# Designing a helical minibinder against CutA

The site on CutA, a divalent-cation tolerance protein from Enterobacterales, posed a mixed chemical problem. Along one exposed helix and its flanking loops, acidic side chains that are costly to strip of water lay beside alanines, a glycine and a few larger hydrophobic groups.

Target sequence: MTATQAVVVLCTAPDEASAQELAAFVLGEKLAACATLIPGATSLYYWEGKLEQEYEVQMILKTDTPHLDALMATLKQHHPYKTPEILALPVAHGDSEYLSWLYASLR

Starting binder, with 68 residues and two helices: NRERLEKRIRRLRKKIERWYETIGRIRQWIAATSDPEKIELFAEAIEWSQQRIAELQRELAEVEAEAQ

In silico complex, binder last:
Amino acid sequence: MTATQAVVVLCTAPDEASAQELAAFVLGEKLAACATLIPGATSLYYWEGKLEQEYEVQMILKTDTPHLDALMATLKQHHPYKTPEILALPVAHGDSEYLSWLYASLR
Amino acid sequence: NRERLEKRIRRLRKKIERWYETIGRIRQWIAATSDPEKIELFAEAIEWSQQRIAELQRELAEVEAEAQ
């Protein structure tokens, strides 16, 4: 079974303005074909032994393997956090017409 | 109560400020490029940001009126 060249990137932002700013920039640079912004996320995690709770925006970005490194570097460079959540998930399968659109958008 | 409303007013004002900061940064990106496709995209992002500010300003006015 052959994996696609498509990659979903998960990234959290501290607020809608930051998420929209990151999305606008990476779309303008053609590093991502699509950015979905989901406000209202609650992030729970331990930091230095304490349980933290943050309200954040979940970003879901779609790109391909050739643009992935540049996308992740750009997200980190422009992100308001020093160590932002940026995770790449390869797409095992996808609708062929959607994938064709995705690759074309990055051209 | 008044304390709850005042906390909400401060939060709304902070959100509006963050959107103005975003607009300022996008304007810098427009100034840094000659690519018309990028300029159009960034101009749309500013318009979206201004719509969000208008929504927040209307909410702020309602909360301020309630706090009187």

All structures here were computed, and every verdict on binding was a prediction drawn from a modelled interface rather than a measurement.

At the start, the binder's first helix ran from target Asp15 past Glu21 to Phe25, while its second spanned target Glu16 to Lys30. Each variant introduced substitutions into the running best binder.

## The Asp15 end and the central face

The first variant changed arginine 18 to glutamine, serine 49 to glutamate and arginine 52 to lysine, and it ranked far below the starting design. Binder Arg18 and Arg52 had formed salt bridges with target Asp15 and Glu16, respectively. No reliable pose emerged, but removing a positive charge and adding a negative one plausibly suited this acidic patch poorly.

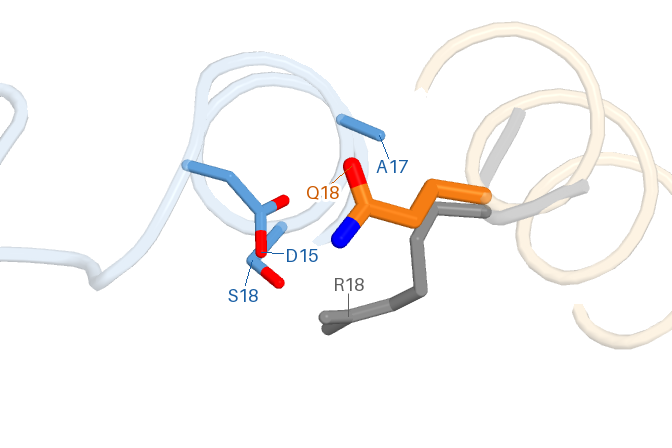
Binder arginine 18 (old side chain, gray) to glutamine (new, orange), with target Asp15, Ala17 and Ser18 (blue). Each close-up shows one of several predicted models, with close polar atoms joined by dashes; some don't hold up in repeat predictions, and the text doesn't count them.

With phenylalanine 42 to tyrosine, alanine 45 to valine and tryptophan 48 to arginine, predicted affinity increased. Binder Val45 packed against target Gln20 and Ala24, which alanine had only grazed. Binder Tyr42 touched the target only lightly and Arg48 made no lasting contact, so better filling at position 45 was a likely, though unisolated, explanation. This variant became the running best.

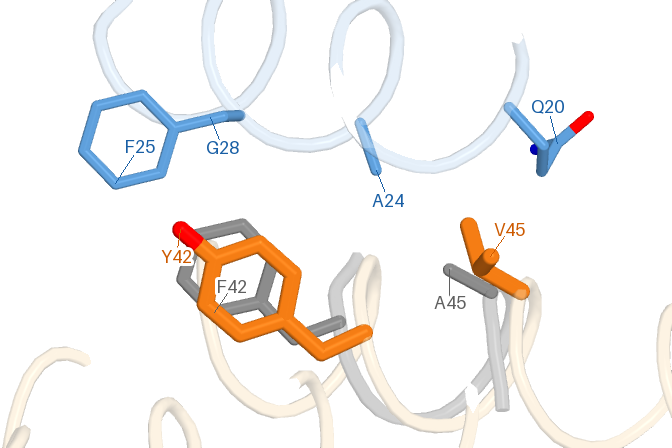
Binder phenylalanine 42 to tyrosine and alanine 45 to valine, with target Gln20, Ala24, Phe25 and Gly28.

Changing tryptophan 19 to alanine, threonine 22 to alanine and glutamine 57 to lysine weakened the modelled interaction. The tryptophan had covered target Glu16, Ala17 and Gln20, and the threonine had hydrogen-bonded to Glu21 and the Ala17 backbone. The alanines kept little beyond packing on Glu21, and new packing nearby apparently failed to compensate. Binder position 57 lay outside the interface.

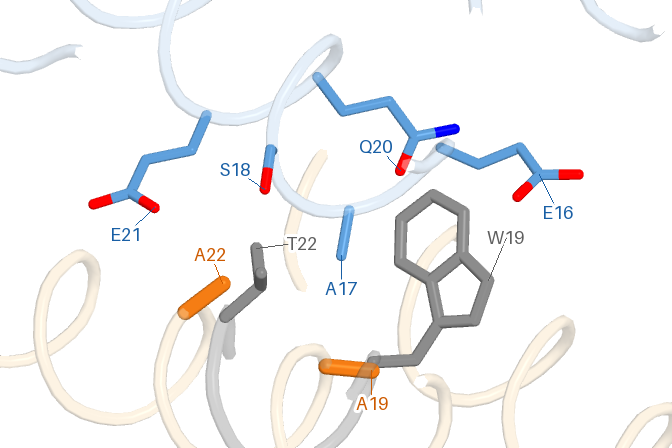
Binder threonine 22 and tryptophan 19 to alanine, with target Glu16, Ala17, Gln20 and Glu21.

## The Glu29 end and the aromatic contacts

The calculation strongly disfavored glutamate 37 to glutamine, lysine 38 to glutamine and leucine 41 to isoleucine. Binder Glu37 had paired with target Lys30, binder Lys38 with target Glu29, and the leucine had rested on target Leu27. The variant could not be placed with confidence, perhaps because neutral amides cannot replace salt bridges.

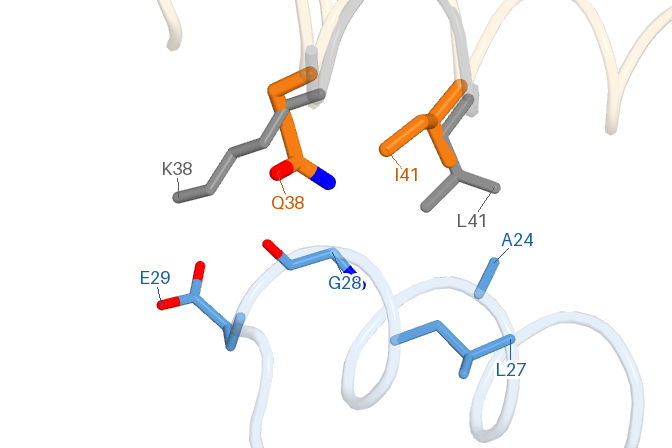
Binder leucine 41 to isoleucine and lysine 38 to glutamine, overlaid on the earlier pose near target Leu27, Gly28 and Glu29.

Tryptophan 19 to phenylalanine with valine 45 to methionine sharply decreased predicted affinity. The smaller ring still met target Glu16 and Ala17 but no longer reached Gln20, while methionine kept valine's partners, target Gln20 and Ala24. These modest contact changes did not explain so large a drop.

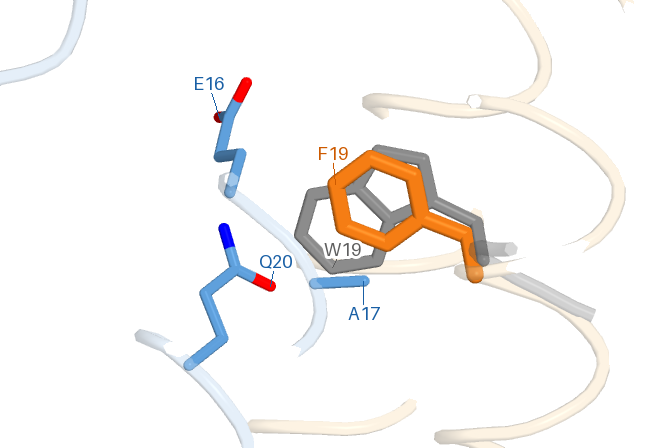
Binder tryptophan 19 to phenylalanine, with target Glu16, Ala17 and Gln20.

A variant combining threonine 22 to histidine and tryptophan 29 to proline ranked far lower. Binder Trp29 had lain across target Glu21, Ala24 and Phe25. Proline removed that broad surface and probably distorted the first helix, while histidine may have crowded target Glu21. No dependable pose was available to check either idea.

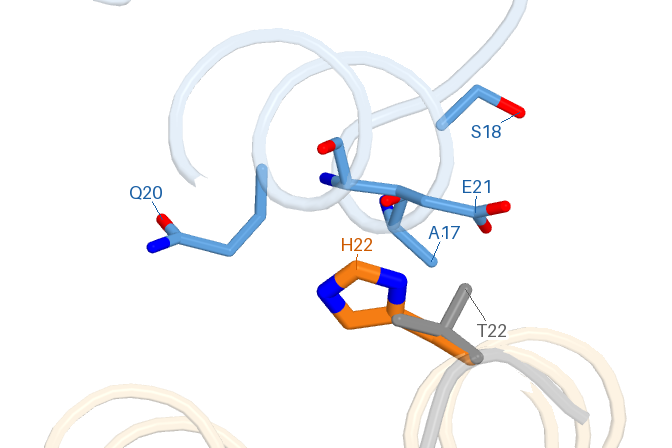
Binder threonine 22 to histidine, overlaid on the earlier pose near target Ala17, Ser18, Gln20 and Glu21.

After tryptophan 19 to isoleucine, tryptophan 29 to alanine and glutamate 37 to tyrosine, the modelled interaction got weaker. The tyrosine hydrogen-bonded to the backbone of target Leu27 and lay against Gly28 and Lys30. However, the isoleucine only brushed target Ala17, the alanine retained just Phe25, and binder Thr22 lost its hydrogen bond to target Glu21. These losses seemingly outweighed the new contacts.

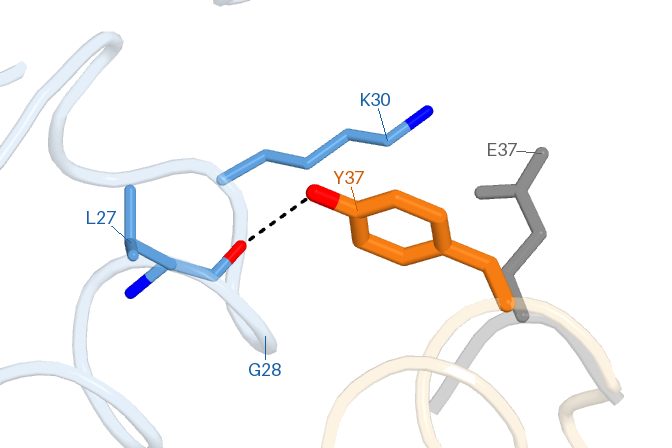
Binder glutamate 37 to tyrosine, with target Leu27, Gly28 and Lys30.

Predicted affinity fell steeply with arginine 18 to methionine and lysine 38 to tyrosine. The original side chains had been paired with target Asp15 and Glu29, at opposite ends of the site. Neither replacement carried a charge, which may explain why no convincing complex formed in the model.

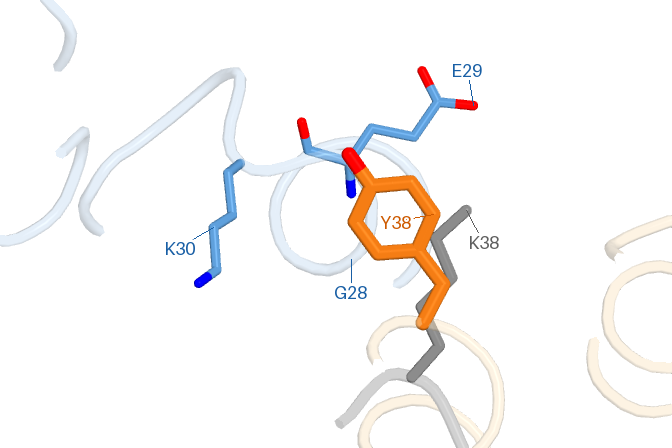
Binder lysine 38 to tyrosine, with target Gly28, Glu29 and Lys30.

## Around target Gln20 and Glu21

Threonine 22 to serine, together with alanine 54 to valine, was favored by the calculation. Serine kept the hydrogen bond to target Glu21 while giving up threonine's other contacts, and binder Ser49 gained a hydrogen bond to target Gln20. Binder position 54 stayed clear of the target. The smaller side chain at 22 may have let the helices settle differently, though its effect was not isolated. Both substitutions were carried forward.

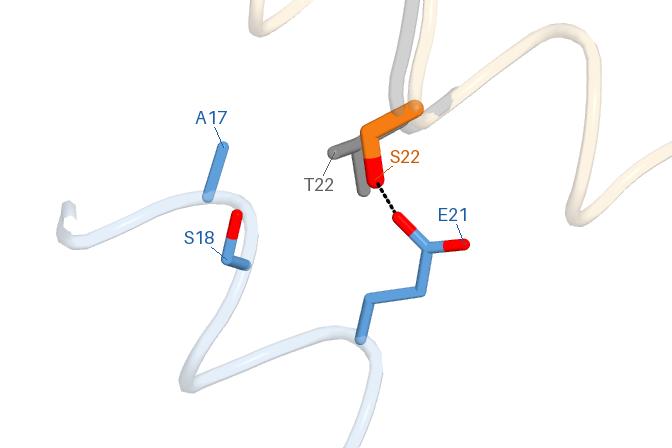
Binder threonine 22 to serine, with target Ala17, Ser18 and Glu21.

Arginine 18 to proline, leucine 41 to alanine and valine 45 to threonine made the modelled interaction much weaker. The original residues had supplied the salt bridge to target Asp15 and packing against Leu27, Gln20 and Ala24. The new pose was uncertain, but a proline within a helix, a lost charge and reduced hydrophobic surface were all plausible causes.

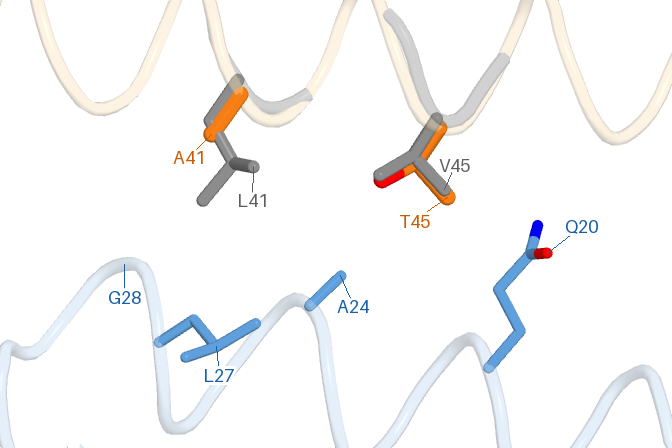
Binder valine 45 to threonine and leucine 41 to alanine, overlaid on the earlier pose near target Gln20, Ala24 and Leu27.

Next came arginine 25 to glutamate, tyrosine 42 to phenylalanine and arginine 52 to asparagine, which together ranked far lower. The arginines had formed salt bridges with target Glu21 and Glu16, whereas the tyrosine had made only glancing contact. No trustworthy pose resulted, possibly because binder Glu25 would have set one carboxylate against another at target Glu21.

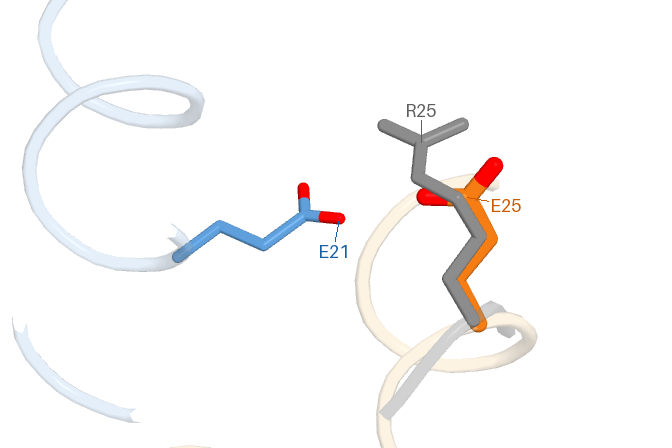
Binder arginine 25 to glutamate, overlaid on the earlier pose near target Glu21.

Combining tryptophan 19 to alanine, isoleucine 26 to leucine and glutamate 44 to tyrosine increased predicted affinity. Alanine again surrendered the tryptophan's packing, but leucine reached target Glu21, and the contacts shifted toward the binder's N terminus. Binder Arg11 hydrogen-bonded to the backbone of target Gln53 and lay against Tyr55, and binder Lys15 met target Asp15. At the other end, binder Glu37 lost its salt bridge to target Lys30.

Binder Tyr44 made no stable contact, although removing a negative charge may have helped against an acidic target. Since Ala19 had also appeared in a lower-ranked variant, its value probably depended on the surrounding substitutions. All three entered the running best.

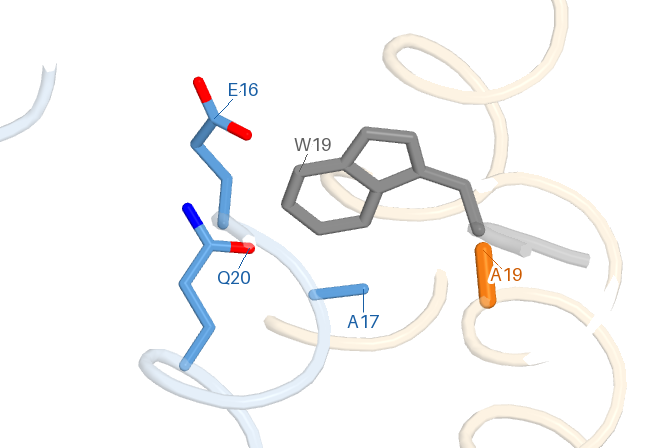
Binder tryptophan 19 to alanine, with target Glu16, Ala17 and Gln20.

## The stretch from target Pro14 to Ala24

Glutamate 6 to leucine, arginine 52 to asparagine and glutamate 66 to alanine left the ranking essentially unchanged. Binder positions 6 and 66 were away from the interface, and asparagine gave up the salt bridge to target Glu16. That bridge appeared dispensable here, perhaps offset by a new one between binder Arg11 and target Glu54. The substitutions were not kept.

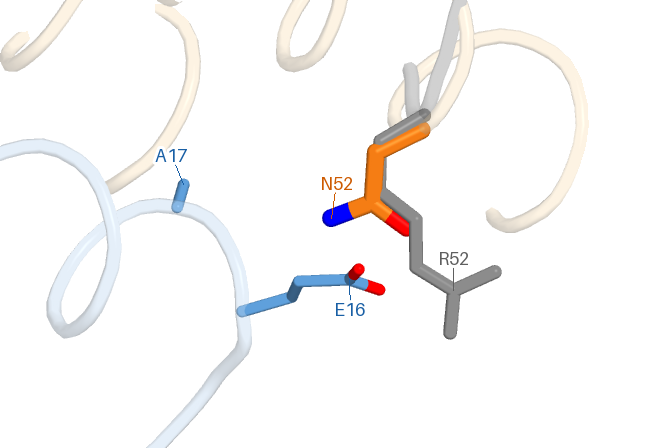
Binder arginine 52 to asparagine, with target Glu16 and Ala17.

The modelled interaction became far weaker with lysine 15 to methionine, serine 22 to threonine and valine 45 to methionine. These positions had contacted target Asp15, Glu21 and Gln20, respectively, and the variant had no well-defined pose. Threonine had been tolerated earlier, so suspicion fell more on the lost charge or the longer side chain at 45.

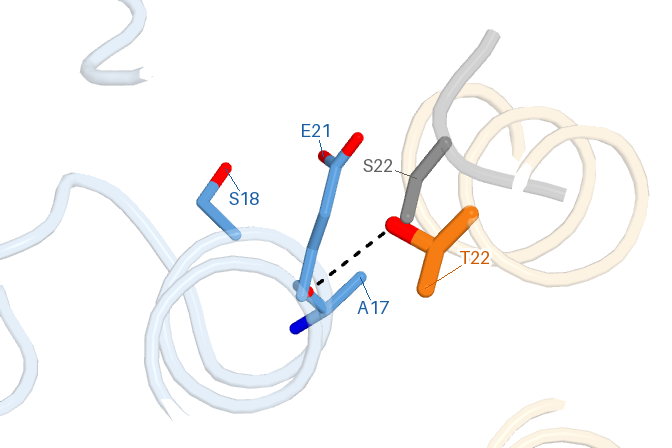
Binder serine 22 to threonine, with target Ala17, Ser18 and Glu21.

Serine 22 to threonine and valine 45 to methionine, this time with tyrosine 42 to phenylalanine, were also heavily disfavored by the calculation. The tyrosine had rested on target Ala24. The pose was unresolved even with binder Lys15 intact. Every variant containing Met45 had ranked far lower, suggesting that methionine fitted this shallow surface poorly, although it was never tested alone.

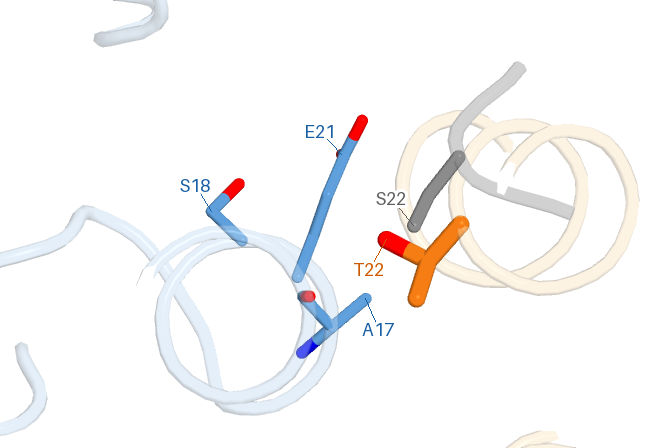
Binder serine 22 to threonine in this variant, beside target Ala17, Ser18 and Glu21.

Arginine 18 to glutamine, tyrosine 42 to asparagine and arginine 52 to alanine caused a large decrease in predicted affinity. Glutamine lost the salt bridge to target Asp15 and the packing on Pro14, asparagine scarcely reached Ala24, and alanine let go of Glu16. Because binder Arg52 had been replaced once without evident cost, positions 18 and 42 were the likelier causes.

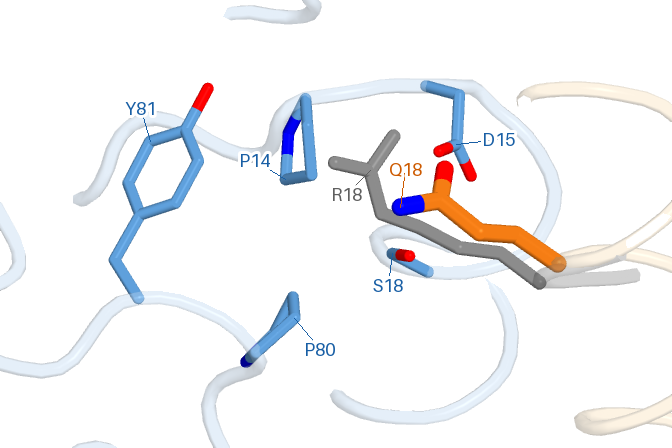
Binder arginine 18 to glutamine, with target Pro14, Asp15, Ser18, Pro80 and Tyr81.

With alanine 19 to valine and arginine 48 to proline, the design ranked far below the running best. Valine packed against target Ala17, but binder Arg11 and Lys15 lost their contacts with target Gln53, Tyr55 and Asp15. Binder position 48 only skimmed target Gln20 before and after, so any harm from proline probably came through disturbing the second helix.

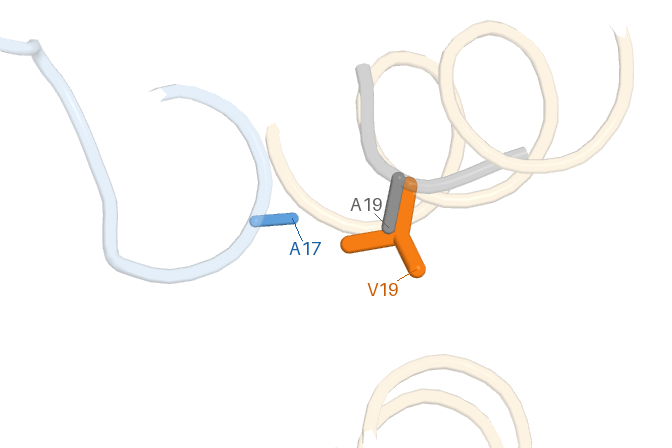
Binder alanine 19 to valine, with target Ala17.

## The whole interface

The best design overall was the variant that brought in Ala19, Leu26 and Tyr44, on top of the earlier Tyr42, Val45, Arg48, Ser22 and Val54. It ranked far above the start, and its interface was predicted with confidence.

Final sequence: NRERLEKRIRRLRKKIERAYESIGRLRQWIAATSDPEKIELYAYVIERSQQRIVELQRELAEVEAEAQ

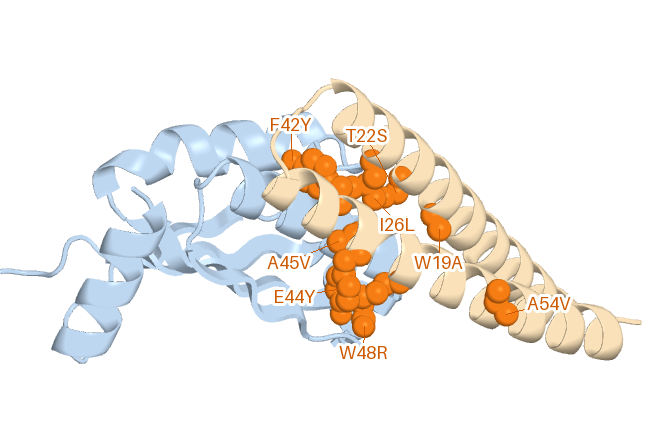
The final complex, with the target pale blue, the binder pale orange and side chains that differ from the start as orange spheres.

The predictions favored positive side chains spaced to meet the target's acids: binder Arg18 at target Asp15, Arg25 at Glu21 and Lys38 at Glu29. Binder Arg11 and Lys15 extended the interface, while Arg52 appeared replaceable. Between the charges, the favored binder had a small hydroxyl at 22 and leucine at 26 facing target Glu21, and tryptophan at 29 against target Glu21, Phe25 and His78. Its Leu41, Tyr42 and compact Val45 covered target Leu27, Ala24 and Gln20. Binder position 19 accommodated either tryptophan or, in the final context, alanine.

The calculation disfavored variants that removed the positive charge at binder position 18, 25 or 38, replaced Trp29, put methionine at 45 or placed proline in either helix. Because substitutions always came in groups, these preferences were inferences about individual positions, best supported where a pattern recurred.